# A nanobody against a Roadblock/LAMTOR2 domain protein

A glutamate sits near the end of a helix in this Roadblock/LAMTOR2 domain-containing protein from Trichoplax, between a polar loop and the largely hydrophobic face of another helix. Our starting nanobody reaches across all three. The structures and outcomes here are computed, with no binding measurements behind them.

Target: MNDYDNEVSSPCMLKTKVLHEILNEAHSSDIVGIVLMTLEGSLVAYTNRNTDEDSTSSAAIASNIWSSYVHLGQMVLYSDDLDMIMIDGKDGQVVISNAANMLLCIFAKPSAAMGLIKAKAQILCRHLDKPLRSLKQQG

Starting nanobody: QVQLVESGGGLVQVGGSLRLSCVVSGSLFSLHDVGWYRQAPGKRREMVADINILGTTNYAGSVKGRFTISRDNAKKTSYLQMNNVKPEDTGVYYCRLDSLPDYWGQGTQVTVSS

Backbone model:
């Protein structure tokens, strides 16, 4: 099967039960939701605790935030190596991280310890690396 | 399918030591906090110790200073080192994986005798 033509016409069709299962396993009482998306903001996977509409909106917003910070880093810090964005708000916490050139977004309760959410994001990114690389090689 | 298997229980004399193990399979162990609980006959299951994904530990007051919880993510295993055991420590010891849903082992019996 040649995915070359399909990649041009449908770049966000990386769908797998495995990715959803990994995200759902990472859930705990402190996590509201987990969303995986392309750098362009296209939804790839999300946990059972998310709706399609919420996940699509989250993907678009997170990618825009990420893109803005990458642009700022290149312009101001002369750096291309954005690793993670962490937002600590009164109503919750958001962590956006690079996972094999995709974006992983974790939404957490305001009571969650930011250090633990950061650690979970890093561990989850490591678990996602192989599945994401394998899917890109097959397609 | 997630499975937790406790081992290392048995008979131990008052003041003695025992090391329990909990081996986890079918999960991404490193993503979850682990807890140890115990239950004496006719009593409620009670927390003994827990350890989070960063290695930070918490203990019930009745075991603090005597028990030590640890984890080995490479082996997907949590340990409970029980030192200076007392008759009150008798019961079935369970490990718990803090996920959604949470998972429990079937337990291992610890009996402290004089």
């Amino acid at each position: 099967m040649n995915d070359y033509d399909n990649e041009v016409s449908s770049p966000c069709m990386l769908k797998t039960k495995v990715l959803h299962e990994i995200l759902n396993e990472a859930h705990s009482s402190d996590i509201v939701g987990i969303v995986l998306m392309t750098l362009e903001g296209s939804l790839v996977a999300y946990t059972n605790r998310n709706t399609d509409e919420d996940s699509t909106s989250s993907a678009a917003i997170a990618s825009n935030i990420w893109s803005s910070y990458v642009h700022l880093g290149q312009m101001v810090l002369y750096s291309d190596d954005l690793d993670m964005i962490m937002i600590d708000g009164k109503d919750g916490q958001v962590v956006i991280s690079n996972a094999a050139n995709m974006l992983l977004c974790i939404f957490a309760k305001p009571s969650a310890a930011m250090g633990l959410i950061k650690a979970k994001a890093q561990i989850l990114c490591r678990h996602l690396d192989k599945p994401l690389r394998s899917l890109k090689q097959q397609g | 399918q997630v499975q937790l298997v406790e081992s290392g229980g048995g008979l131990v004399q008052v003041g003695g030591s025992l090391r329990l193990s909990c081996v986890v399979s079918g999960s991404l162990f490193s993503l979850h906090d682990v807890g140890w609980y115990r239950q004496a006959p006719g009593k409620r299951r009670e927390m003994v110790a827990d350890i989070n994904i960063l290695g930070t530990t918490n203990y019930a007051g009745s075991v603090k200073g005597r028990f030590t919880i640890s984890r080995d993510n490479a082996k997907k295993t949590s340990y409970l080192q029980m030192n200076n055991v007392k008759p009150e420590d008798t019961g079935v010891y369970y490990c718990r994986l803090d996920s959604l849903p949470d998972y429990w082992g079937q337990g291992t019996q610890v009996t402290v005798s004089s």

Numbering is sequential along each chain, rather than by an antibody scheme. Each mutant is made from, and compared with, the best design so far, called the template.

## The helix face and its borders

What does I53W do in CDR2, where the binder's Ile53 rests on target Ala119, Lys120 and Ile123? Predicted affinity falls sharply, and the mutant has no reliable modelled pose. The indole is probably too bulky for this spot on the helix.

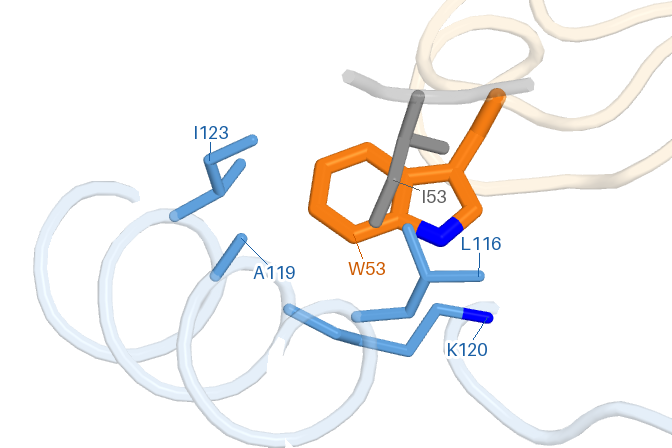
I53W beside target Leu116, Ala119, Lys120 and Ile123, with the old side chain gray, the new one orange and target residues blue. Dashes in these pictures mark polar contacts in a single prediction; the text goes by what most predictions agree on, which may be fewer bonds.

How do L28N and L100Y fare together? The binder's Leu28 lies against target Glu25 and His127, its backbone hydrogen-bonded to Glu25, while Leu100 touches target Ser28 and Arg49. Predicted affinity holds about level, so the template stays. Asn28 hydrogen-bonds to Glu25 and His127, and Tyr100 adds a backbone bond to target His27. Binder Ser30 loses its bond to His127, however, so gains and losses may cancel.

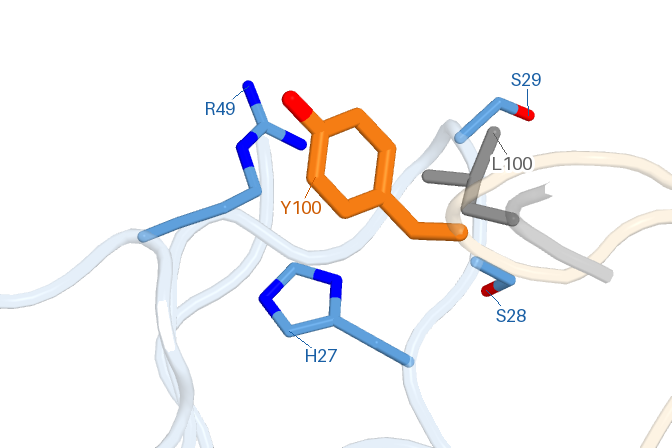
L100Y beside target His27, Ser28, Ser29 and Arg49.

And S30N, at the CDR1 serine that hydrogen-bonds to target His127? It is predicted to stabilize the complex and enters the template. Asn30 keeps the same partner, so the contacts alone don't explain the gain, though the longer amide may meet the imidazole at a better angle.

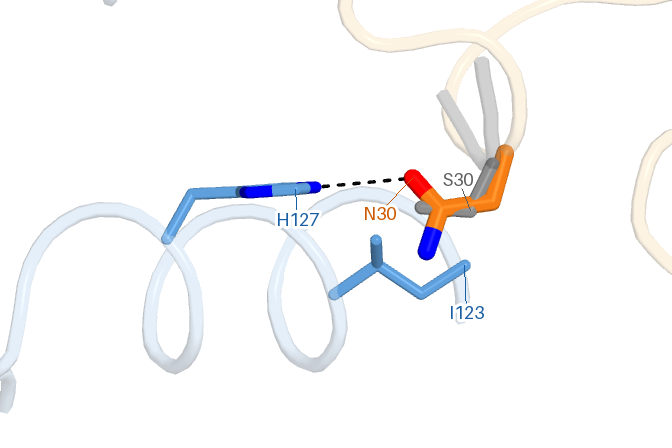
S30N beside target Ile123 and His127.

Does L54I matter, given that binder Leu54 covers target Leu116 and Ala119? Predicted affinity hardly moves, and leucine stays. Ile54 reaches only Leu116, while neighboring Ile53 picks up target Ile123, perhaps an even trade of hydrophobic surface.

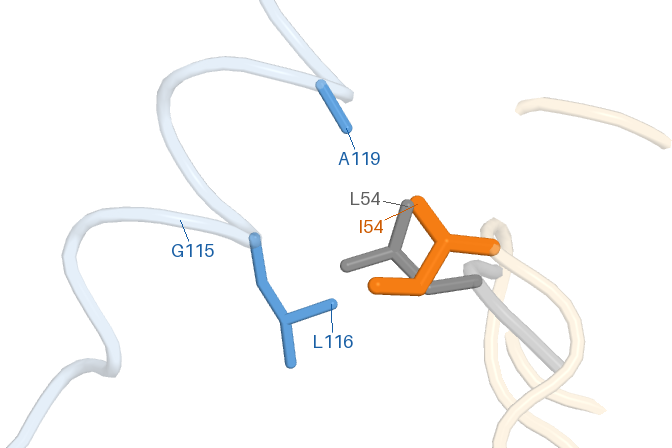
L54I beside target Gly115, Leu116 and Ala119.

What about L100F in CDR3? In this template, Leu100 leans on target His27, Ser28 and Arg49 and bonds to His27 backbone to backbone. The predicted stability of the complex is essentially unchanged, and the substitution is dropped. Phe100 makes the same contacts, suggesting that the loop has room for a ring but little use for one.

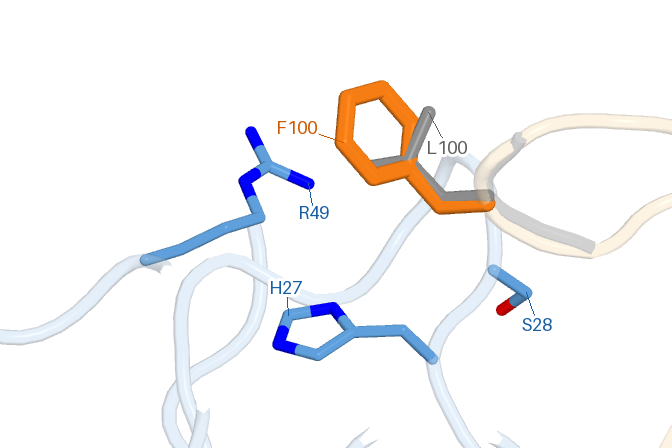
L100F beside target His27, Ser28 and Arg49.

How does I53M compare, with Ile53 now sitting on target Ala119 and Lys120? Predicted affinity falls, so isoleucine remains. Met53 touches the same residues, which leaves the cause open. A flexible, unbranched chain may pay more to settle into place.

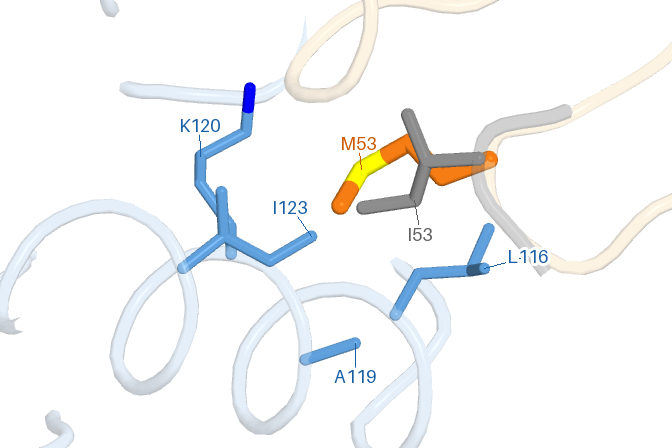
I53M beside target Leu116, Ala119, Lys120 and Ile123.

## Around the target's Glu25

What comes of G26A, at a CDR1 glycine that only grazes target Glu25? Predicted affinity rises, and Ala26 joins the template. It has no lasting contact with the target, but binder Ser27 gains a hydrogen bond to Glu25 and Leu28 meets target Ala26. The benefit is probably indirect, with alanine restricting the loop's backbone.

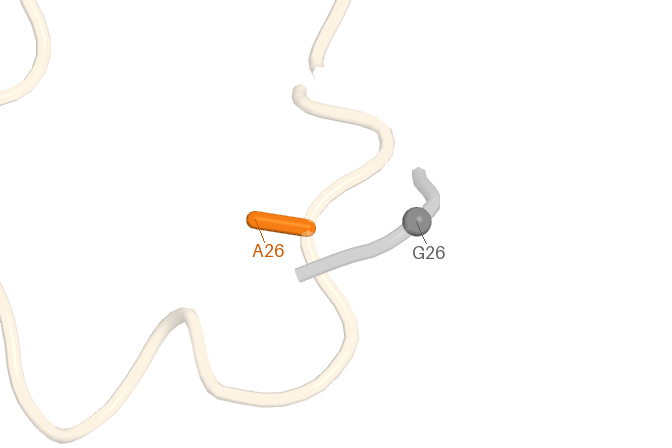
G26A, with no target residue near enough to be drawn.

Does S99T make a difference in CDR3, where Ser99 brushes target His27 and Ser28? Predicted affinity stays much the same, and the template is unchanged. Thr99 skims those residues and Glu25, apparently too lightly to count.

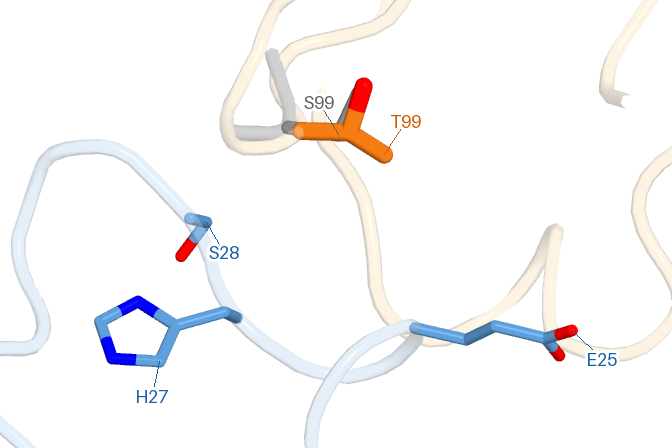
S99T beside target Glu25, His27 and Ser28.

What if S99T comes with H32D? Binder His32 hydrogen-bonds to the backbone of target Glu25 and touches target Ala26, while Ser99 still makes only glancing contact. The pair is predicted to stabilize the complex, and both are carried forward.

Asp32 and Thr99 now press against Glu25. The backbones of binder Leu28 and Phe29 hydrogen-bond to that glutamate, and the backbone of Leu31 to target Lys120, although Ser27 gives up its bond. Placing aspartate near glutamate should cost something, but better seating of CDR1 may outweigh the repulsion.

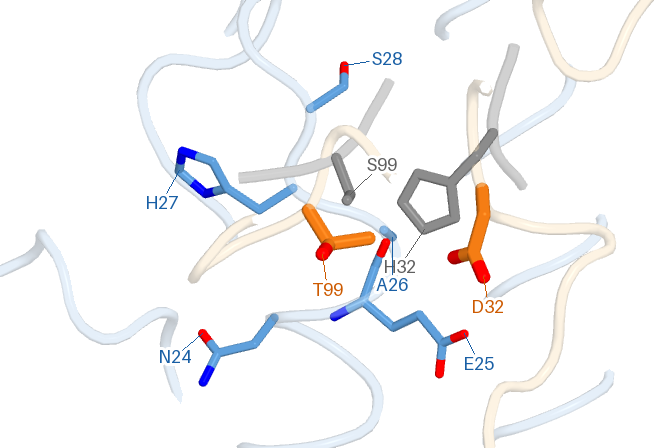
H32D and S99T beside target Asn24, Glu25, Ala26, His27 and Ser28.

## Across the three binding loops

What happens with the isomer swap I53L, now that Ile53 spans target Leu116, Ala119 and Lys120? Predicted affinity falls steeply, and the mutant is set aside. Leu53 misses Ala119, and CDR1 suffers too: Phe29 loses its bond to Glu25, and Leu31 slips off His127. Together with tryptophan and methionine, this suggests that the helix suits isoleucine's compact shape, branched close to the backbone.

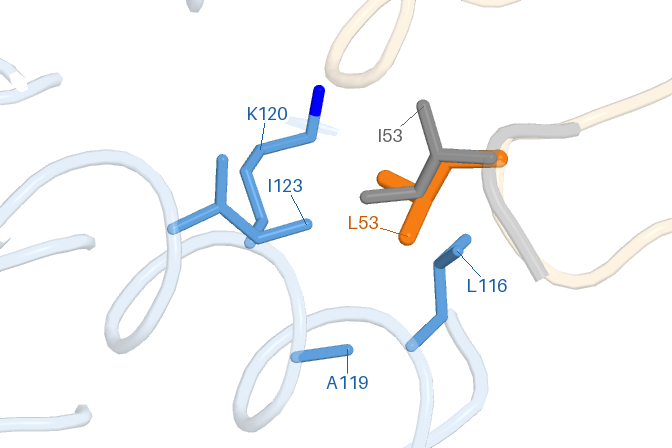
I53L beside target Leu116, Ala119, Lys120 and Ile123.

How about D32Y, which replaces the binder aspartate lying against the like-charged Glu25? It is predicted to destabilize the complex severely, so Asp32 stays. Tyr32 bonds to the backbone of Glu25, but the backbone bonds from Leu28, Phe29 and Leu31 all disappear. The ring probably displaces CDR1, at a cost greater than any relief from repulsion.

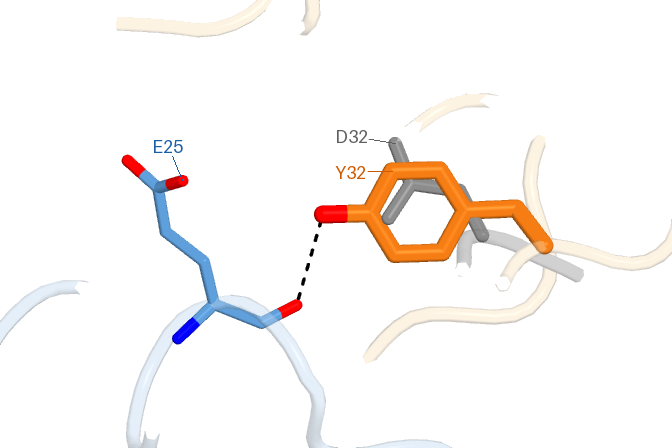
D32Y beside target Glu25.

What do N52L and L100Q do as a pair? Binder Asn52 touches target Leu116. Leu100 now contacts target Asn24, His27, Asn48 and Arg49, with a backbone bond to Asn24. Predicted affinity drops a long way, no dependable pose emerges, and neither substitution is kept. Losing a polar group in CDR2 or a hydrophobic one in CDR3 could be responsible, and this mutant cannot separate the two.

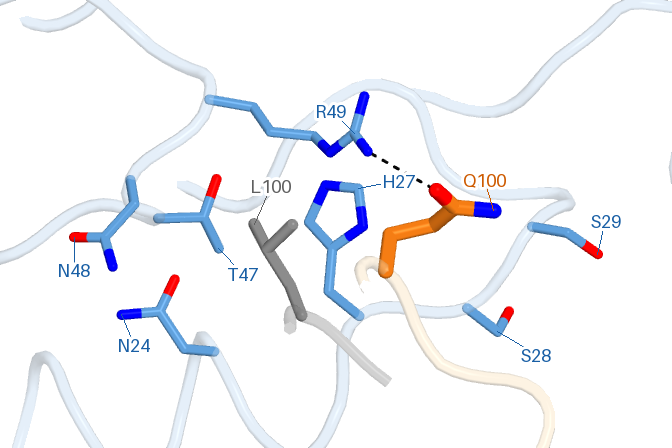
L100Q beside the target loops bearing His27, Ser28, Asn48 and Arg49.

What follows from T99G, which removes the threonine side chain resting on target Glu25? A large fall in predicted affinity leaves the template as it is. Gly99 merely grazes target His27, and both Phe29 and Asp32 lose contact with Glu25. Threonine seems to brace the arrangement around the glutamate.

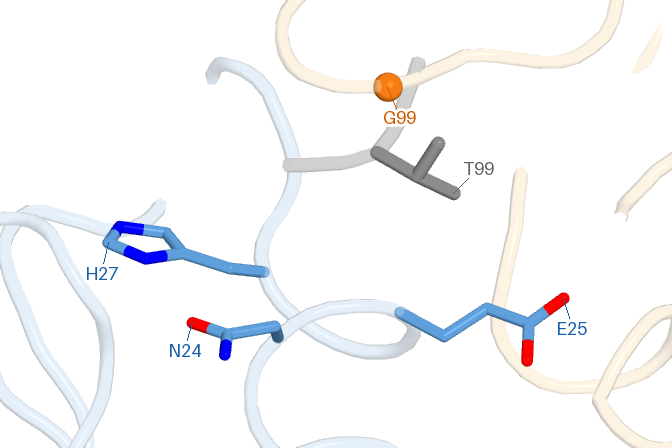
T99G beside target Asn24, Glu25 and His27.

Does F29G matter, when binder Phe29 engages target Glu25 only through its backbone? The substitution is predicted to destabilize the complex greatly, with no convincing pose, and is discarded. Glycine could in principle make the same hydrogen bond, so the ring likely supports the fold of CDR1.

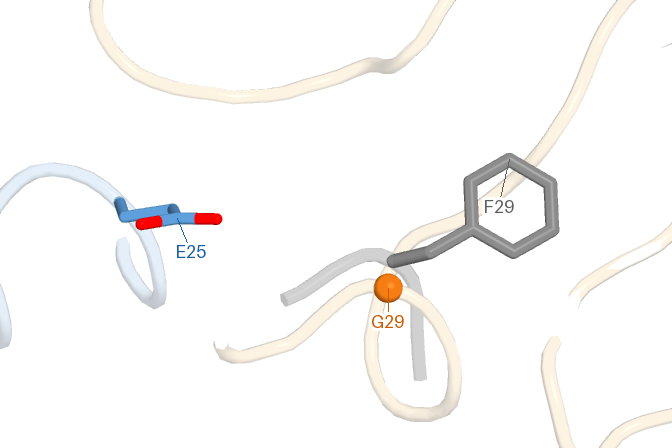
F29G beside target Glu25.

How does L28T combine with L54W? Binder Leu28 lies on target Glu25 and His127, with its backbone bond to Glu25, and Leu54 lies on Leu116 and Ala119. Predicted affinity falls heavily, the model finds no settled pose, and both leucines remain. Tryptophan may crowd the helix, or threonine may distort CDR1, but neither is tested alone.

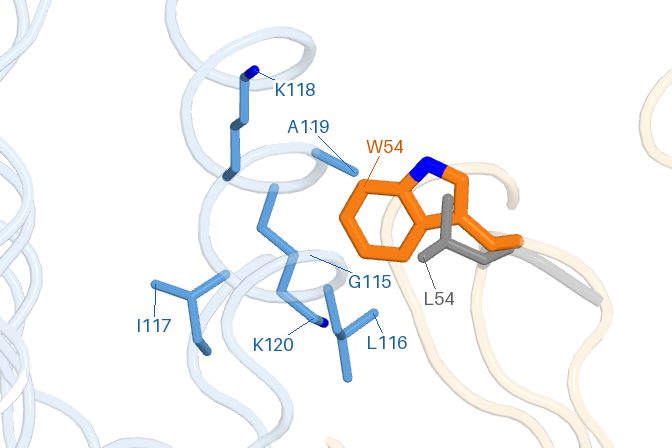
L54W, overlaid on the earlier design's pose, beside the target stretch from Gly115 to Lys120.

What about T99S, which trims a methyl group from the threonine against target Glu25? Predicted affinity falls sharply, so Thr99 is retained. Ser99 hardly reaches Glu25 or His27, and the backbone bonds from Leu28, Phe29 and Leu31 are lost. This mutant amounts to H32D without S99T. Since S99T alone made little difference, the earlier gain appears to need both.

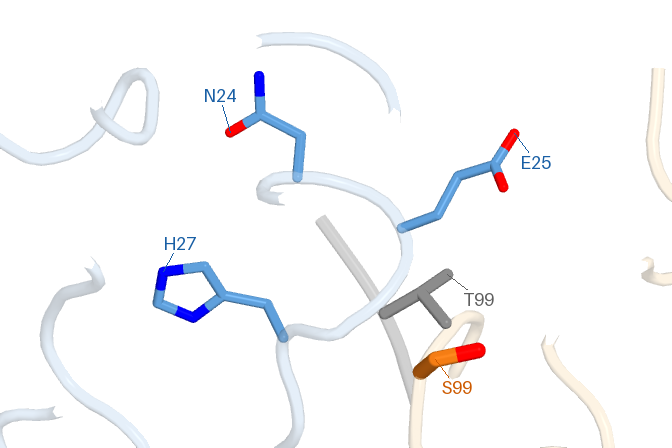
T99S beside target Asn24, Glu25 and His27.

Where do L28M and L31I lead? Binder Leu28 contacts target Glu25 and His127, while Leu31 nestles among target Ala26, Ile123, Leu124 and His127 and bonds to Lys120 through its backbone. Predicted affinity is about the same, and the template stands. Met28 extends to target Ile22, Ile31 swaps His127 for packing on Lys120 and lacks the backbone bond, and Phe29 lets go of Glu25. Added packing may offset the lost bonds.

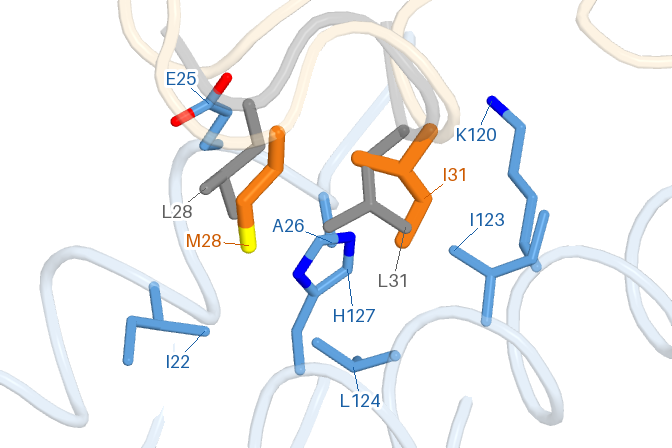
L28M and L31I beside target Ile22, Glu25, Ala26, Lys120, Ile123, Leu124 and His127.

## What this target wants

The best design carries G26A, S30N, H32D and S99T. Its modelled interface is confident, and its predicted affinity is far above that of the starting nanobody.

Final nanobody: QVQLVESGGGLVQVGGSLRLSCVVSASLFNLDDVGWYRQAPGKRREMVADINILGTTNYAGSVKGRFTISRDNAKKTSYLQMNNVKPEDTGVYYCRLDTLPDYWGQGTQVTVSS

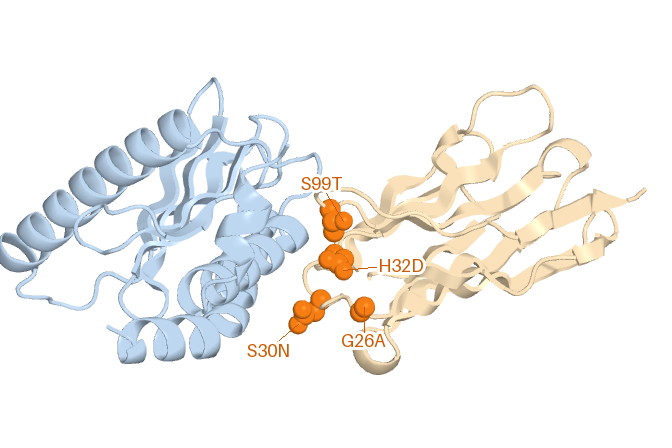
The final complex, with the target pale blue, the binder pale orange and the side chains that differ from the start as orange spheres.

The predictions favor a well-supported CDR1 that offers its backbone at positions 28 and 29 to target Glu25, with binder Asp32 and Thr99 together against that glutamate. Ala26 and Phe29 seem to hold the loop in shape. Binder Asn30 supplies a polar partner for target His127, and Asp33, never varied, forms a salt bridge with Lys120.

On the helix face, they favor medium-sized aliphatic side chains: leucine at binder position 31, isoleucine specifically at 53, and leucine or isoleucine at 54. Along the target's polar loop, binder Asp98 hydrogen-bonds to Ser29, and position 100 accommodates leucine or phenylalanine.

They argue against tryptophan, methionine or leucine at 53, glycine at 29, tyrosine at 32, and anything smaller than threonine at 99 once Asp32 is present. The pairs N52L with L100Q and L28T with L54W are also best avoided.